# Replacing residues in a nanobody that binds a bacterial acylphosphatase

The target is an acylphosphatase from an unclassified Helicobacter.

Target sequence: MTYHILATGKVQGVGFRNMTERLAKLLNLKGTVQNLENGQVEIYINADEKDLESLKASLFEGNSKSRLDKLDCKVIDDIDFEDFVVLR

Parent nanobody, numbered sequentially from its first residue: EVQLVESGGGLVQPGGSLRLSCAASGRTFGTNSVGWFRQAPGQEREFVALIQFSSGSTDYSDSAKGRFTISRDNAKNTVYLQMNSLKPEDTGVYFCAAYVAFGPSRIYWGQGTQVTVSS

Predicted complex (target, then binder):
């Protein structure tokens, strides 16, 4: 499956994209992560449901609650990623 | 369920060395990769090193390259982080994380071991 994820909180300029990339590589997941102009971080990821839930839990646990407020996830039409890339 | 226990932390002078161990126990079949992460007080947790078991591939943060080496002892279900040329900036709690393909969770985290680099 392909998930689209929006991270809300103090998530830019704090190493969040790098942590997302490294956890995705630990789980051997492919996708992208990018800062948005509105202050959110956008993630696209190829994952099954259990891999996704483990990634989400680790992102919350690895950050203080004052940093990561929310992850909004939805299933989208499949995109086949070949690697995990930090965009821009 | 997999349990991870880190060891080998301690107080060391700048320029010194430590070897951290991440020992896995419990249902360890299906472990695909192990990584080391660290967290200093008031800082975000950050990546240090990763080893992929199937390929033997390793990856390092920029701050770890050339100083740290991640390795695996297959027979002991243990992953090591050899840390050389330590700097005060390396101070923090070091955690290992394992990706396990089977079971109720896919990532397991250890409790962490403290590394302090100070003169």

The structures and the binding outcomes below all come from computer models, not from measurements, so each effect on binding is a prediction.

1. The first mutant carries lysine in place of Ser33, in CDR1, and glutamine in place of Leu50, in CDR2. In the parent sequence, the side chain of Ser33 hydrogen-bonds to the backbone of target Leu26, while Leu50 packs against target Lys25 and Leu26. Scored together, the two replacements give a clear verdict: a large predicted loss. The model no longer places the nanobody on the target with confidence, so there are no new contacts to read. One likely reason is that lysine brings a positive charge, and glutamine a polar group, to a surface that offers the nonpolar Leu26. The pair was tried only together, so the blame cannot be divided. The parent sequence stays as it was.

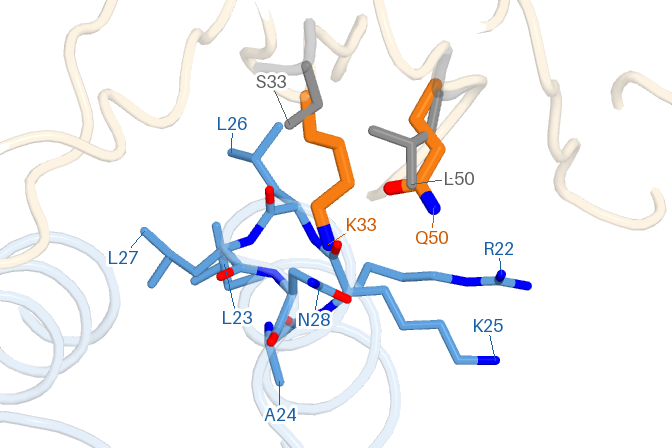
Close-up of lysine in place of Ser33 and glutamine in place of Leu50, laid onto the parent's pose, with the old side chains gray, the new ones orange and target residues including Lys25 and Leu26 blue. Here and below, any dashes link polar atoms that lie close in one sampled model; the text goes by what most predictions agree on, which may be fewer bonds.

2. The next mutant has two replacements in CDR3: proline in place of Tyr99 and asparagine in place of Gly103. Tyr99 packs on target Leu26 and Leu27, and Gly103 only grazes target Lys50. With both replacements, the overall complex seems much more loosely bound in the prediction, and its binding pose becomes uncertain. Proline lacks the aromatic ring that covers the two leucines and also stiffens the backbone, which may be the cause. The asparagine could contribute too, since neither change was tested alone here. The parent sequence is kept.

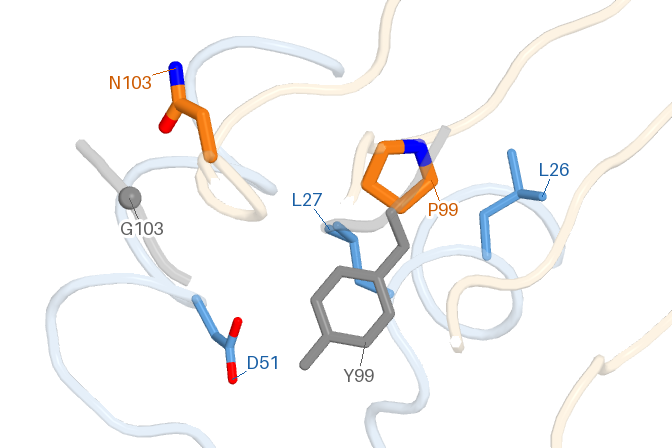
Close-up of proline in place of Tyr99 and asparagine in place of Gly103, with target Leu26, Leu27 and Asp51.

3. This mutant has isoleucine in place of Arg106, in CDR3. Arg106 forms salt bridges with target Asp48 and Asp51, packs on Lys50 and Asp51, and uses its own backbone to hydrogen-bond to target Ser54. On this prediction, the replacement would make binding much weaker, and no reliable arrangement of the two proteins emerges. The likely reason is charge: isoleucine is nonpolar and cannot pair with the two aspartates. Because this is a single replacement, the loss belongs to position 106 alone. Arg106 remains in the parent sequence.

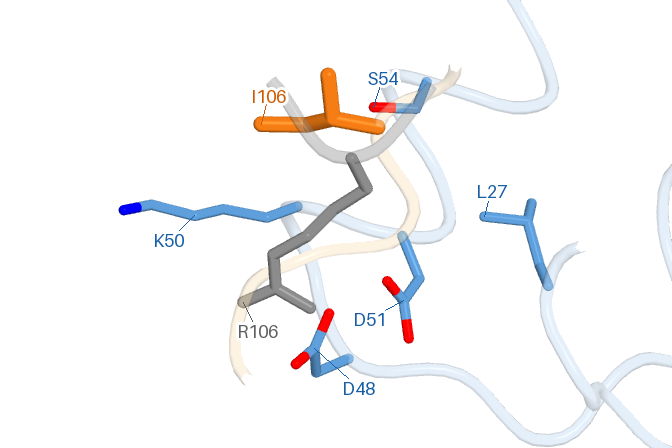
Close-up of isoleucine in place of Arg106, laid onto the parent's pose, with target Asp48, Lys50, Asp51 and Ser54 among the residues drawn.

4. Here serine stands in place of Gly35, in CDR1. Gly35 has no side chain beyond a hydrogen and makes only slight contact with target Leu26. Should this replacement be adopted, the target is predicted to be held far more weakly, with the pose itself in doubt. Serine is small, but it is larger than glycine and polar, and there may be no room or no partner for it at this spot. The model gives no trustworthy contacts that would settle the matter. The parent sequence is unchanged.

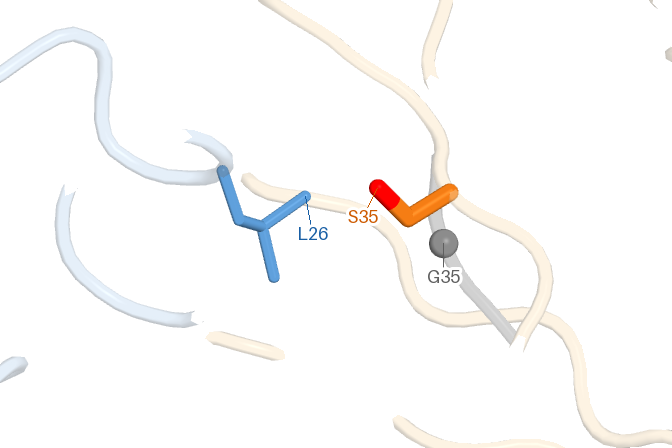
Close-up of serine in place of Gly35, with target Leu26.

5. Two CDR3 residues change in this mutant: phenylalanine in place of Tyr99 and glycine in place of Ser105. Tyr99 packs on target Leu26 and Leu27, and Ser105 lightly touches target Ser54. Scored as a pair, they receive the verdict of a large predicted loss, again without a dependable pose. Phenylalanine keeps the aromatic ring and loses only the hydroxyl, for which the parent shows no hydrogen bond to the target, so the contacts do not explain the result. Glycine may loosen the loop, but the two effects cannot be separated. The parent sequence stands.

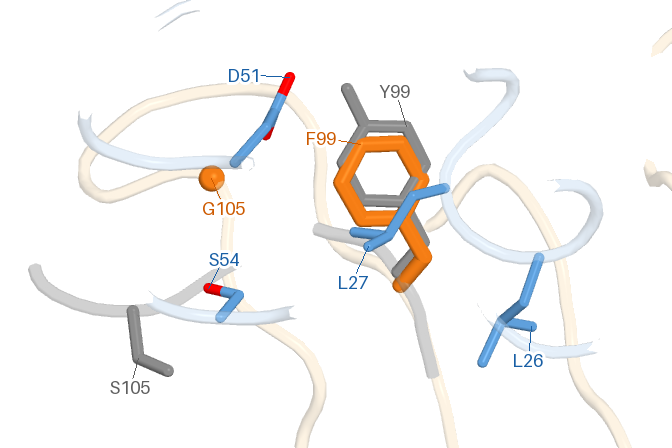
Close-up of phenylalanine in place of Tyr99 and glycine in place of Ser105, with target Leu26, Leu27, Asp51 and Ser54.

6. This mutant has tyrosine in place of Asp59, in CDR2. The negatively charged Asp59 forms a salt bridge with target Arg22, which lies on a helix. With tyrosine there, the overall complex seems more loosely bound, a plain predicted loss rather than a collapse. The pose survives, but Tyr59 makes only slight contact with Arg22. Elsewhere, the nanobody's Glu44 gains packing on target Ser66. The likely reason for the loss is that uncharged tyrosine cannot replace the salt bridge. Asp59 is retained in the parent sequence.

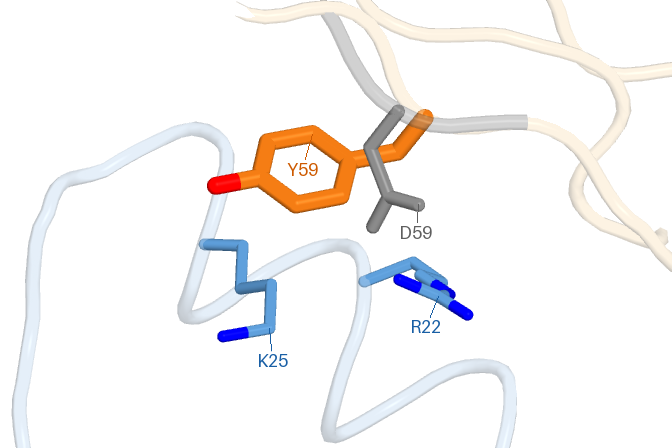
Close-up of tyrosine in place of Asp59, with target Arg22 and Lys25.

7. Alanine now takes the place of Gly103, in CDR3, where the glycine just reaches target Lys50. On this prediction, the replacement would make binding no different. Ala103 has no lasting contact with the target. Nearby, the backbone hydrogen bond to target Ser54 passes from Arg106 to Ser105, so one such bond is exchanged for another. That even trade, together with the small size of alanine, probably accounts for the neutral result. The replacement is not carried forward.

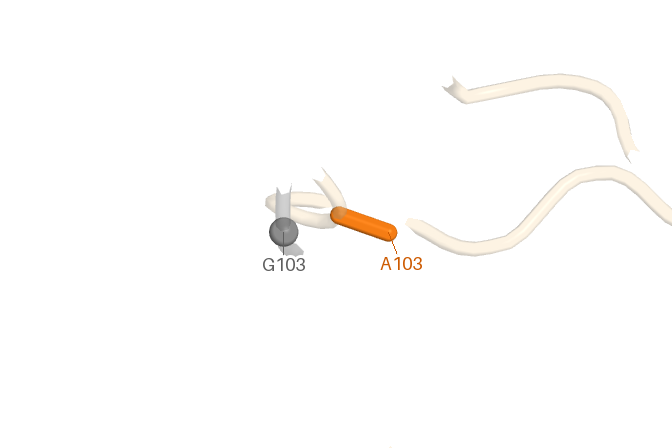
Close-up of alanine in place of Gly103, where no target residue is close enough to be drawn.

8. This mutant combines serine in place of Gly30, in CDR1, with serine in place of Gly103, in CDR3. Gly30 has no steady contact with the target, and Gly103 meets Lys50 only at its edge. Should both replacements be adopted, the target is predicted to be held more tightly. Neither new serine touches the target steadily. Instead, Tyr99 gains a hydrogen bond to target Asp51 and packs on it, while the backbone bond to target Ser54 moves from Arg106 to Ser105. The benefit may therefore be indirect, through the way CDR3 settles, but which serine matters is unresolved. Both are carried forward, and the parent sequence now has Ser30 and Ser103.

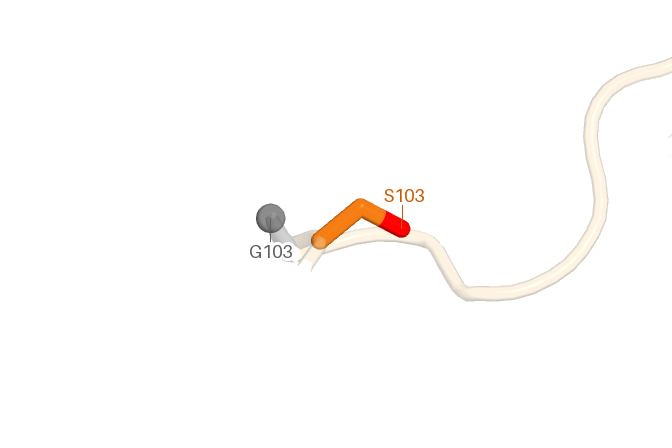
Close-up of serine in place of Gly103, where no target residue is close enough to be drawn.

9. The next replacement is histidine in place of Tyr99, in CDR3. In the current parent, Tyr99 packs on target Leu26, Leu27 and Asp51 and hydrogen-bonds to Asp51. Scored alone, histidine earns the verdict of a predicted gain. His99 still packs on Leu26 and Leu27, but its side chain now hydrogen-bonds to the backbone of Leu26 instead of to Asp51. The nanobody's Arg45 also gains a backbone-to-backbone hydrogen bond with target Gly62, while Arg106 loses its packing on Asp51. Histidine is both aromatic and polar, which plausibly suits a site with leucine side chains beside exposed backbone. His99 joins the parent sequence.

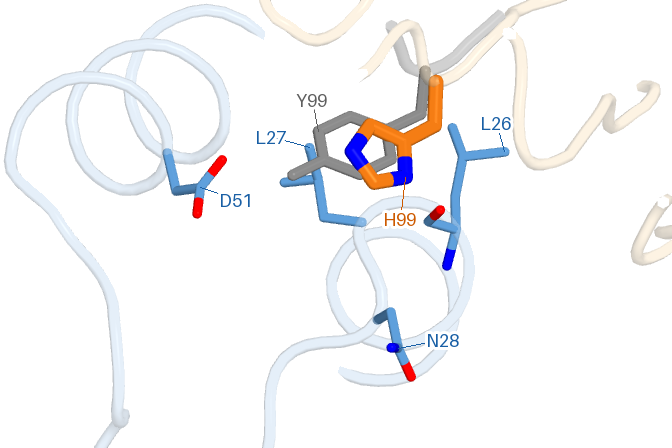
Close-up of histidine in place of Tyr99, with target Leu26, Leu27, Asn28 and Asp51.

10. Two CDR3 replacements come together here: glycine in place of Ala97 and tyrosine in place of Arg106. Ala97 makes slight contact with target Leu26. Arg106 forms salt bridges with Asp48 and Asp51 and packs on Lys50. With both changes, the overall complex seems much more loosely bound in the model, which cannot settle on a pose. Tyrosine is large enough to make contacts but has no positive charge for the aspartates, a likely source of trouble. Glycine at 97 may add to it, and this mutant cannot tell the two apart. The parent sequence is unaltered.

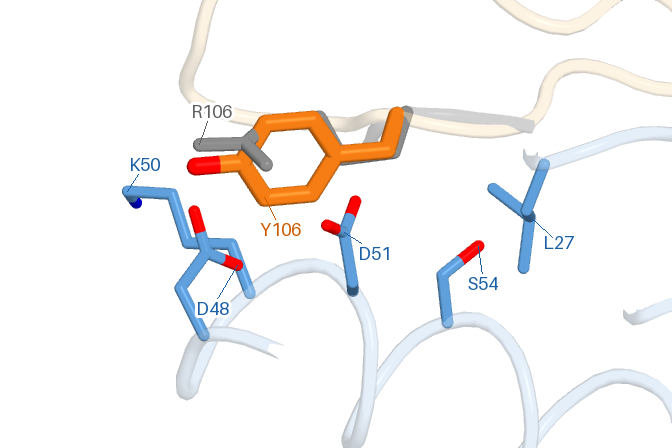
Close-up of tyrosine in place of Arg106, laid onto the parent's pose, with target Asp48, Lys50, Asp51 and Ser54 among the residues drawn.

11. This mutant has threonine in place of Ser105, in CDR3. In the parent, the backbone of Ser105 hydrogen-bonds to target Ser54. On this prediction, threonine would make binding stronger. Thr105 itself touches Ser54 only lightly, but its neighbor Arg106 recovers both its own backbone hydrogen bond to Ser54 and its packing on Asp51. Threonine is slightly bulkier than serine, and that may help hold the loop where Arg106 works best. Thr105 is carried forward into the parent sequence.

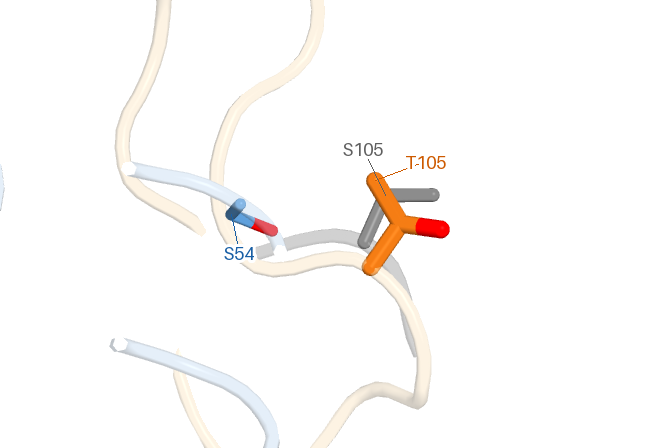
Close-up of threonine in place of Ser105, with target Ser54.

12. Serine in place of Arg106 is now paired with glutamate in place of Ile107, both in CDR3. Arg106 has its salt bridges with Asp48 and Asp51, its packing on Lys50 and Asp51, and its backbone bond to Ser54, although it also sits close to the like charge of Lys50. Ile107 packs on target Leu26, Leu27 and Ser54. Should the pair be adopted, the target is predicted to be held far more weakly, with no credible pose. Serine gives up the positive charge, and glutamate puts a negative one among leucines. Either could plausibly do harm, and their shares are unknown. The parent sequence is kept.

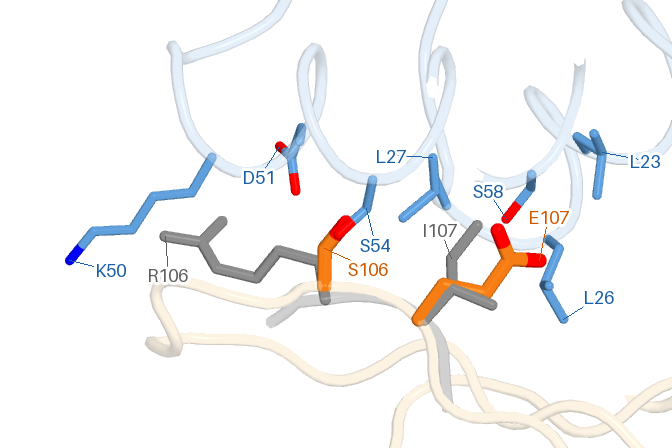
Close-up of serine in place of Arg106 and glutamate in place of Ile107, laid onto the parent's pose, with target Leu26, Leu27, Asp51 and Ser54 among the residues drawn.

13. Asparagine in place of Ser103 and valine in place of Pro104 make up the next CDR3 mutant. Both parent residues lie at the margin of the interface, just brushing target Lys50. Scored as a double replacement, the verdict is a large predicted loss, and confidence in the pose disappears. Such slight contacts do not explain so large an effect. Valine lacks the rigid ring of proline, so a change in loop shape is possible, but asparagine is equally open to suspicion. Ser103 and Pro104 stay in the parent sequence.

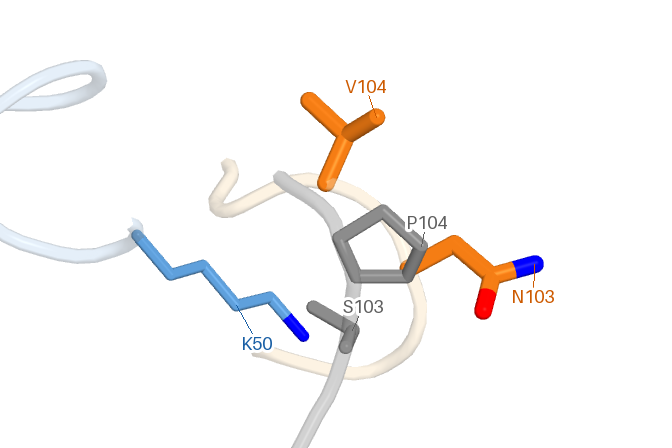
Close-up of asparagine in place of Ser103 and valine in place of Pro104, with target Lys50.

14. Isoleucine here takes the place of Ala97, at the start of CDR3, where the small alanine grazes target Leu26. With this replacement, the overall complex seems much more loosely bound, according to the model. Ile97 does pack on Leu26, yet other contacts suffer: Arg45 leaves target Met19 for Glu61, and Trp109 no longer packs on target Leu23. The larger side chain probably pushes its surroundings out of place, costing more than its own contact returns. Ala97 stays in the parent sequence.

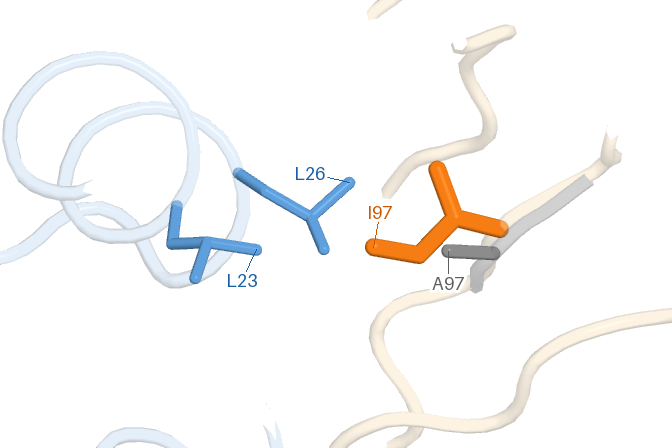
Close-up of isoleucine in place of Ala97, with target Leu23 and Leu26.

15. This mutant has glutamate in place of Arg106. The arginine bridges target Asp48 and Asp51, packs on Lys50 and Asp51, and bonds through its backbone to Ser54. On this prediction, glutamate would make binding much weaker, and the pose is no longer reliable. The replacement reverses the charge, so it probably repels the two aspartates. Lys50 is close by and could in principle attract glutamate, but any such attraction evidently does not compensate in the model. The parent sequence keeps Arg106.

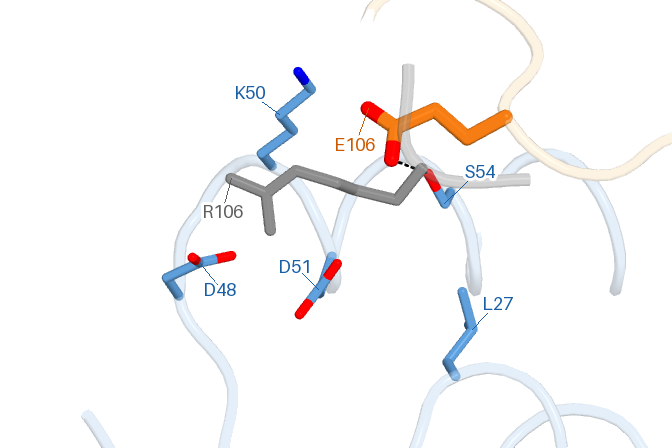
Close-up of glutamate in place of Arg106, with target Asp48, Lys50, Asp51 and Ser54 among the residues drawn.

16. Alanine in place of Asp59, in CDR2, is joined by phenylalanine in place of Ala97, in CDR3. Asp59 makes the salt bridge with target Arg22, and Ala97 lightly meets target Leu26. Should both be adopted, the target is predicted to be held far more weakly, in no well-defined position. Alanine removes the charge that pairs with Arg22, and phenylalanine puts a bulky ring where a small residue sat. Both are reasonable suspects, and the mutant does not separate them. The parent sequence remains.

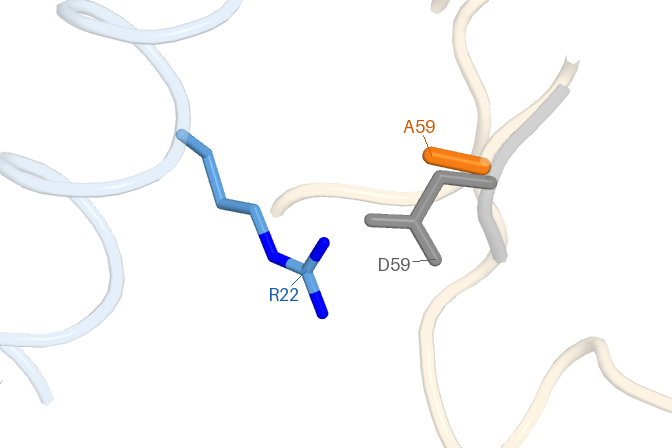
Close-up of alanine in place of Asp59, laid onto the parent's pose, with target Arg22.

17. Threonine replaces Val34, in CDR1, in this mutant. Val34 makes only slight contact with target Leu26. Scored alone, threonine gets the verdict of a plain predicted loss. Thr34 touches Leu26 just as lightly as valine did, so the contacts do not account for the change. The two side chains are similar in size, but threonine has a polar hydroxyl, which may be less at home in this spot. Val34 is kept in the parent sequence.

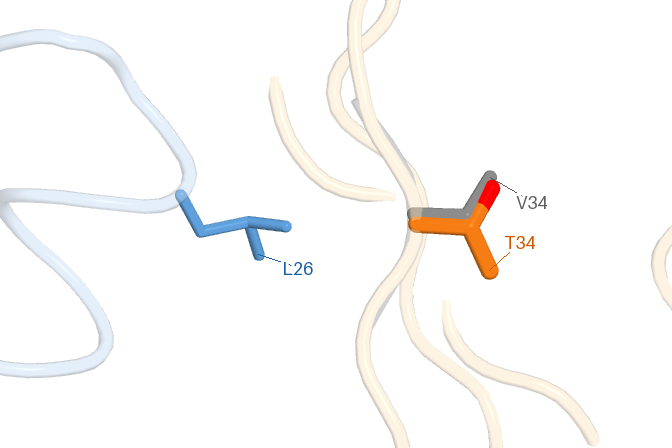
Close-up of threonine in place of Val34, with target Leu26.

18. Two conservative replacements are combined here: glutamate in place of Asp59, in CDR2, and valine in place of Ile107, in CDR3. Asp59 pairs with target Arg22, and Ile107 packs on Leu26, Leu27 and Ser54. With both, the overall complex seems much more loosely bound in the prediction, and the pose is lost. Glutamate keeps the negative charge on a longer side chain, while valine stays nonpolar but is smaller. Fit, rather than chemical type, may be at fault, though at which position is unclear. The parent sequence does not change.

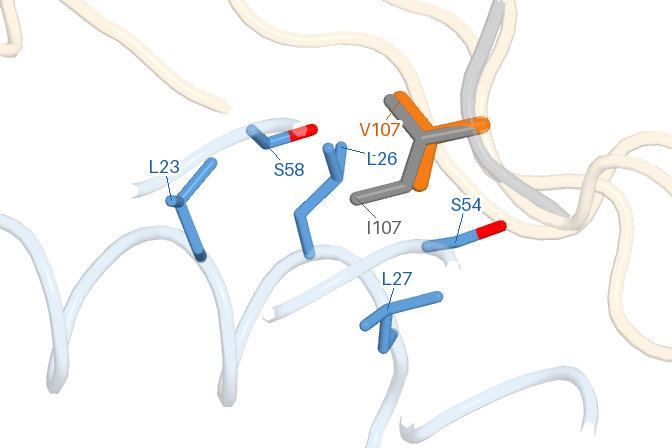
Close-up of valine in place of Ile107, laid onto the parent's pose, with target Leu26, Leu27 and Ser54 among the residues drawn.

19. The last mutant has leucine in place of Arg106, the residue that bridges target Asp48 and Asp51, packs on Lys50 and Asp51, and bonds through its backbone to Ser54. On this prediction, leucine would make binding much weaker, with no pose to rely on. Like isoleucine before it, leucine has bulk but no charge, so the missing positive charge is again the likely reason. Arg106 is retained.

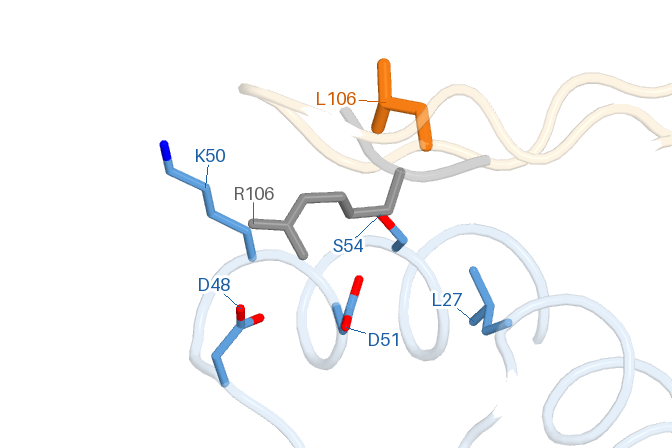
Close-up of leucine in place of Arg106, with target Asp48, Lys50, Asp51 and Ser54 among the residues drawn.

The best design is therefore the parent sequence as it stands after the threonine replacement. It carries Ser30, His99, Ser103 and Thr105, and its binding is predicted to be far stronger than that of the starting nanobody.

Final sequence: EVQLVESGGGLVQPGGSLRLSCAASGRTFSTNSVGWFRQAPGQEREFVALIQFSSGSTDYSDSAKGRFTISRDNAKNTVYLQMNSLKPEDTGVYFCAAHVAFSPTRIYWGQGTQVTVSS

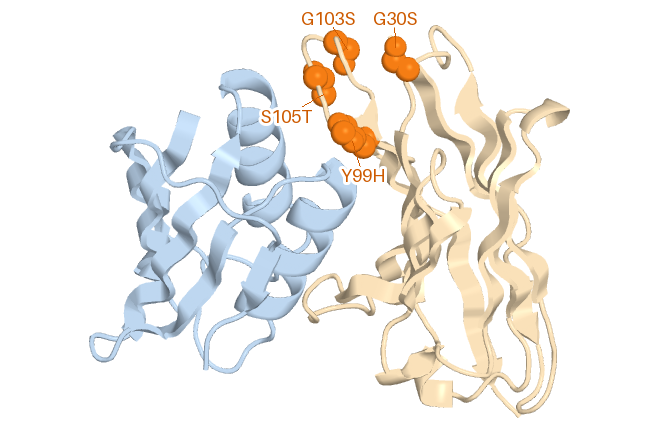
The whole final complex, with the target pale blue, the nanobody pale orange and the side chains that differ from the start shown as orange spheres.

What does this target want from a binder? Most clearly, the predictions favor a positive charge at position 106, facing target Asp48 and Asp51. Isoleucine, leucine and glutamate each fail there alone, and serine and tyrosine fail in company. Lysine was not tried, so arginine itself may or may not be essential.

At position 59, the predictions favor a negative charge to meet target Arg22. Tyrosine alone weakens the modelled complex, and the paired results with alanine and glutamate fit a need for aspartate without proving it.

Around target Leu26 and Leu27, the predictions favor nonpolar or aromatic cover. Position 99 does best with histidine, which adds a hydrogen bond to the backbone of Leu26. Ile107 and Leu50 fit the same picture, but their replacements were tested only in pairs. Small residues are favored at 35 and 97, where serine and isoleucine, respectively, bring large predicted losses, and valine is preferred to threonine at 34.

Residues with little contact can still matter. Threonine at 105 helps although it barely meets the target, perhaps by steadying Arg106. Serines at 30 and 103 help as a pair, and alanine at 103 is neutral. What to avoid, on these predictions, is removing or reversing the charge at 106, losing the charge at 59, and crowding the small residues beside Leu26.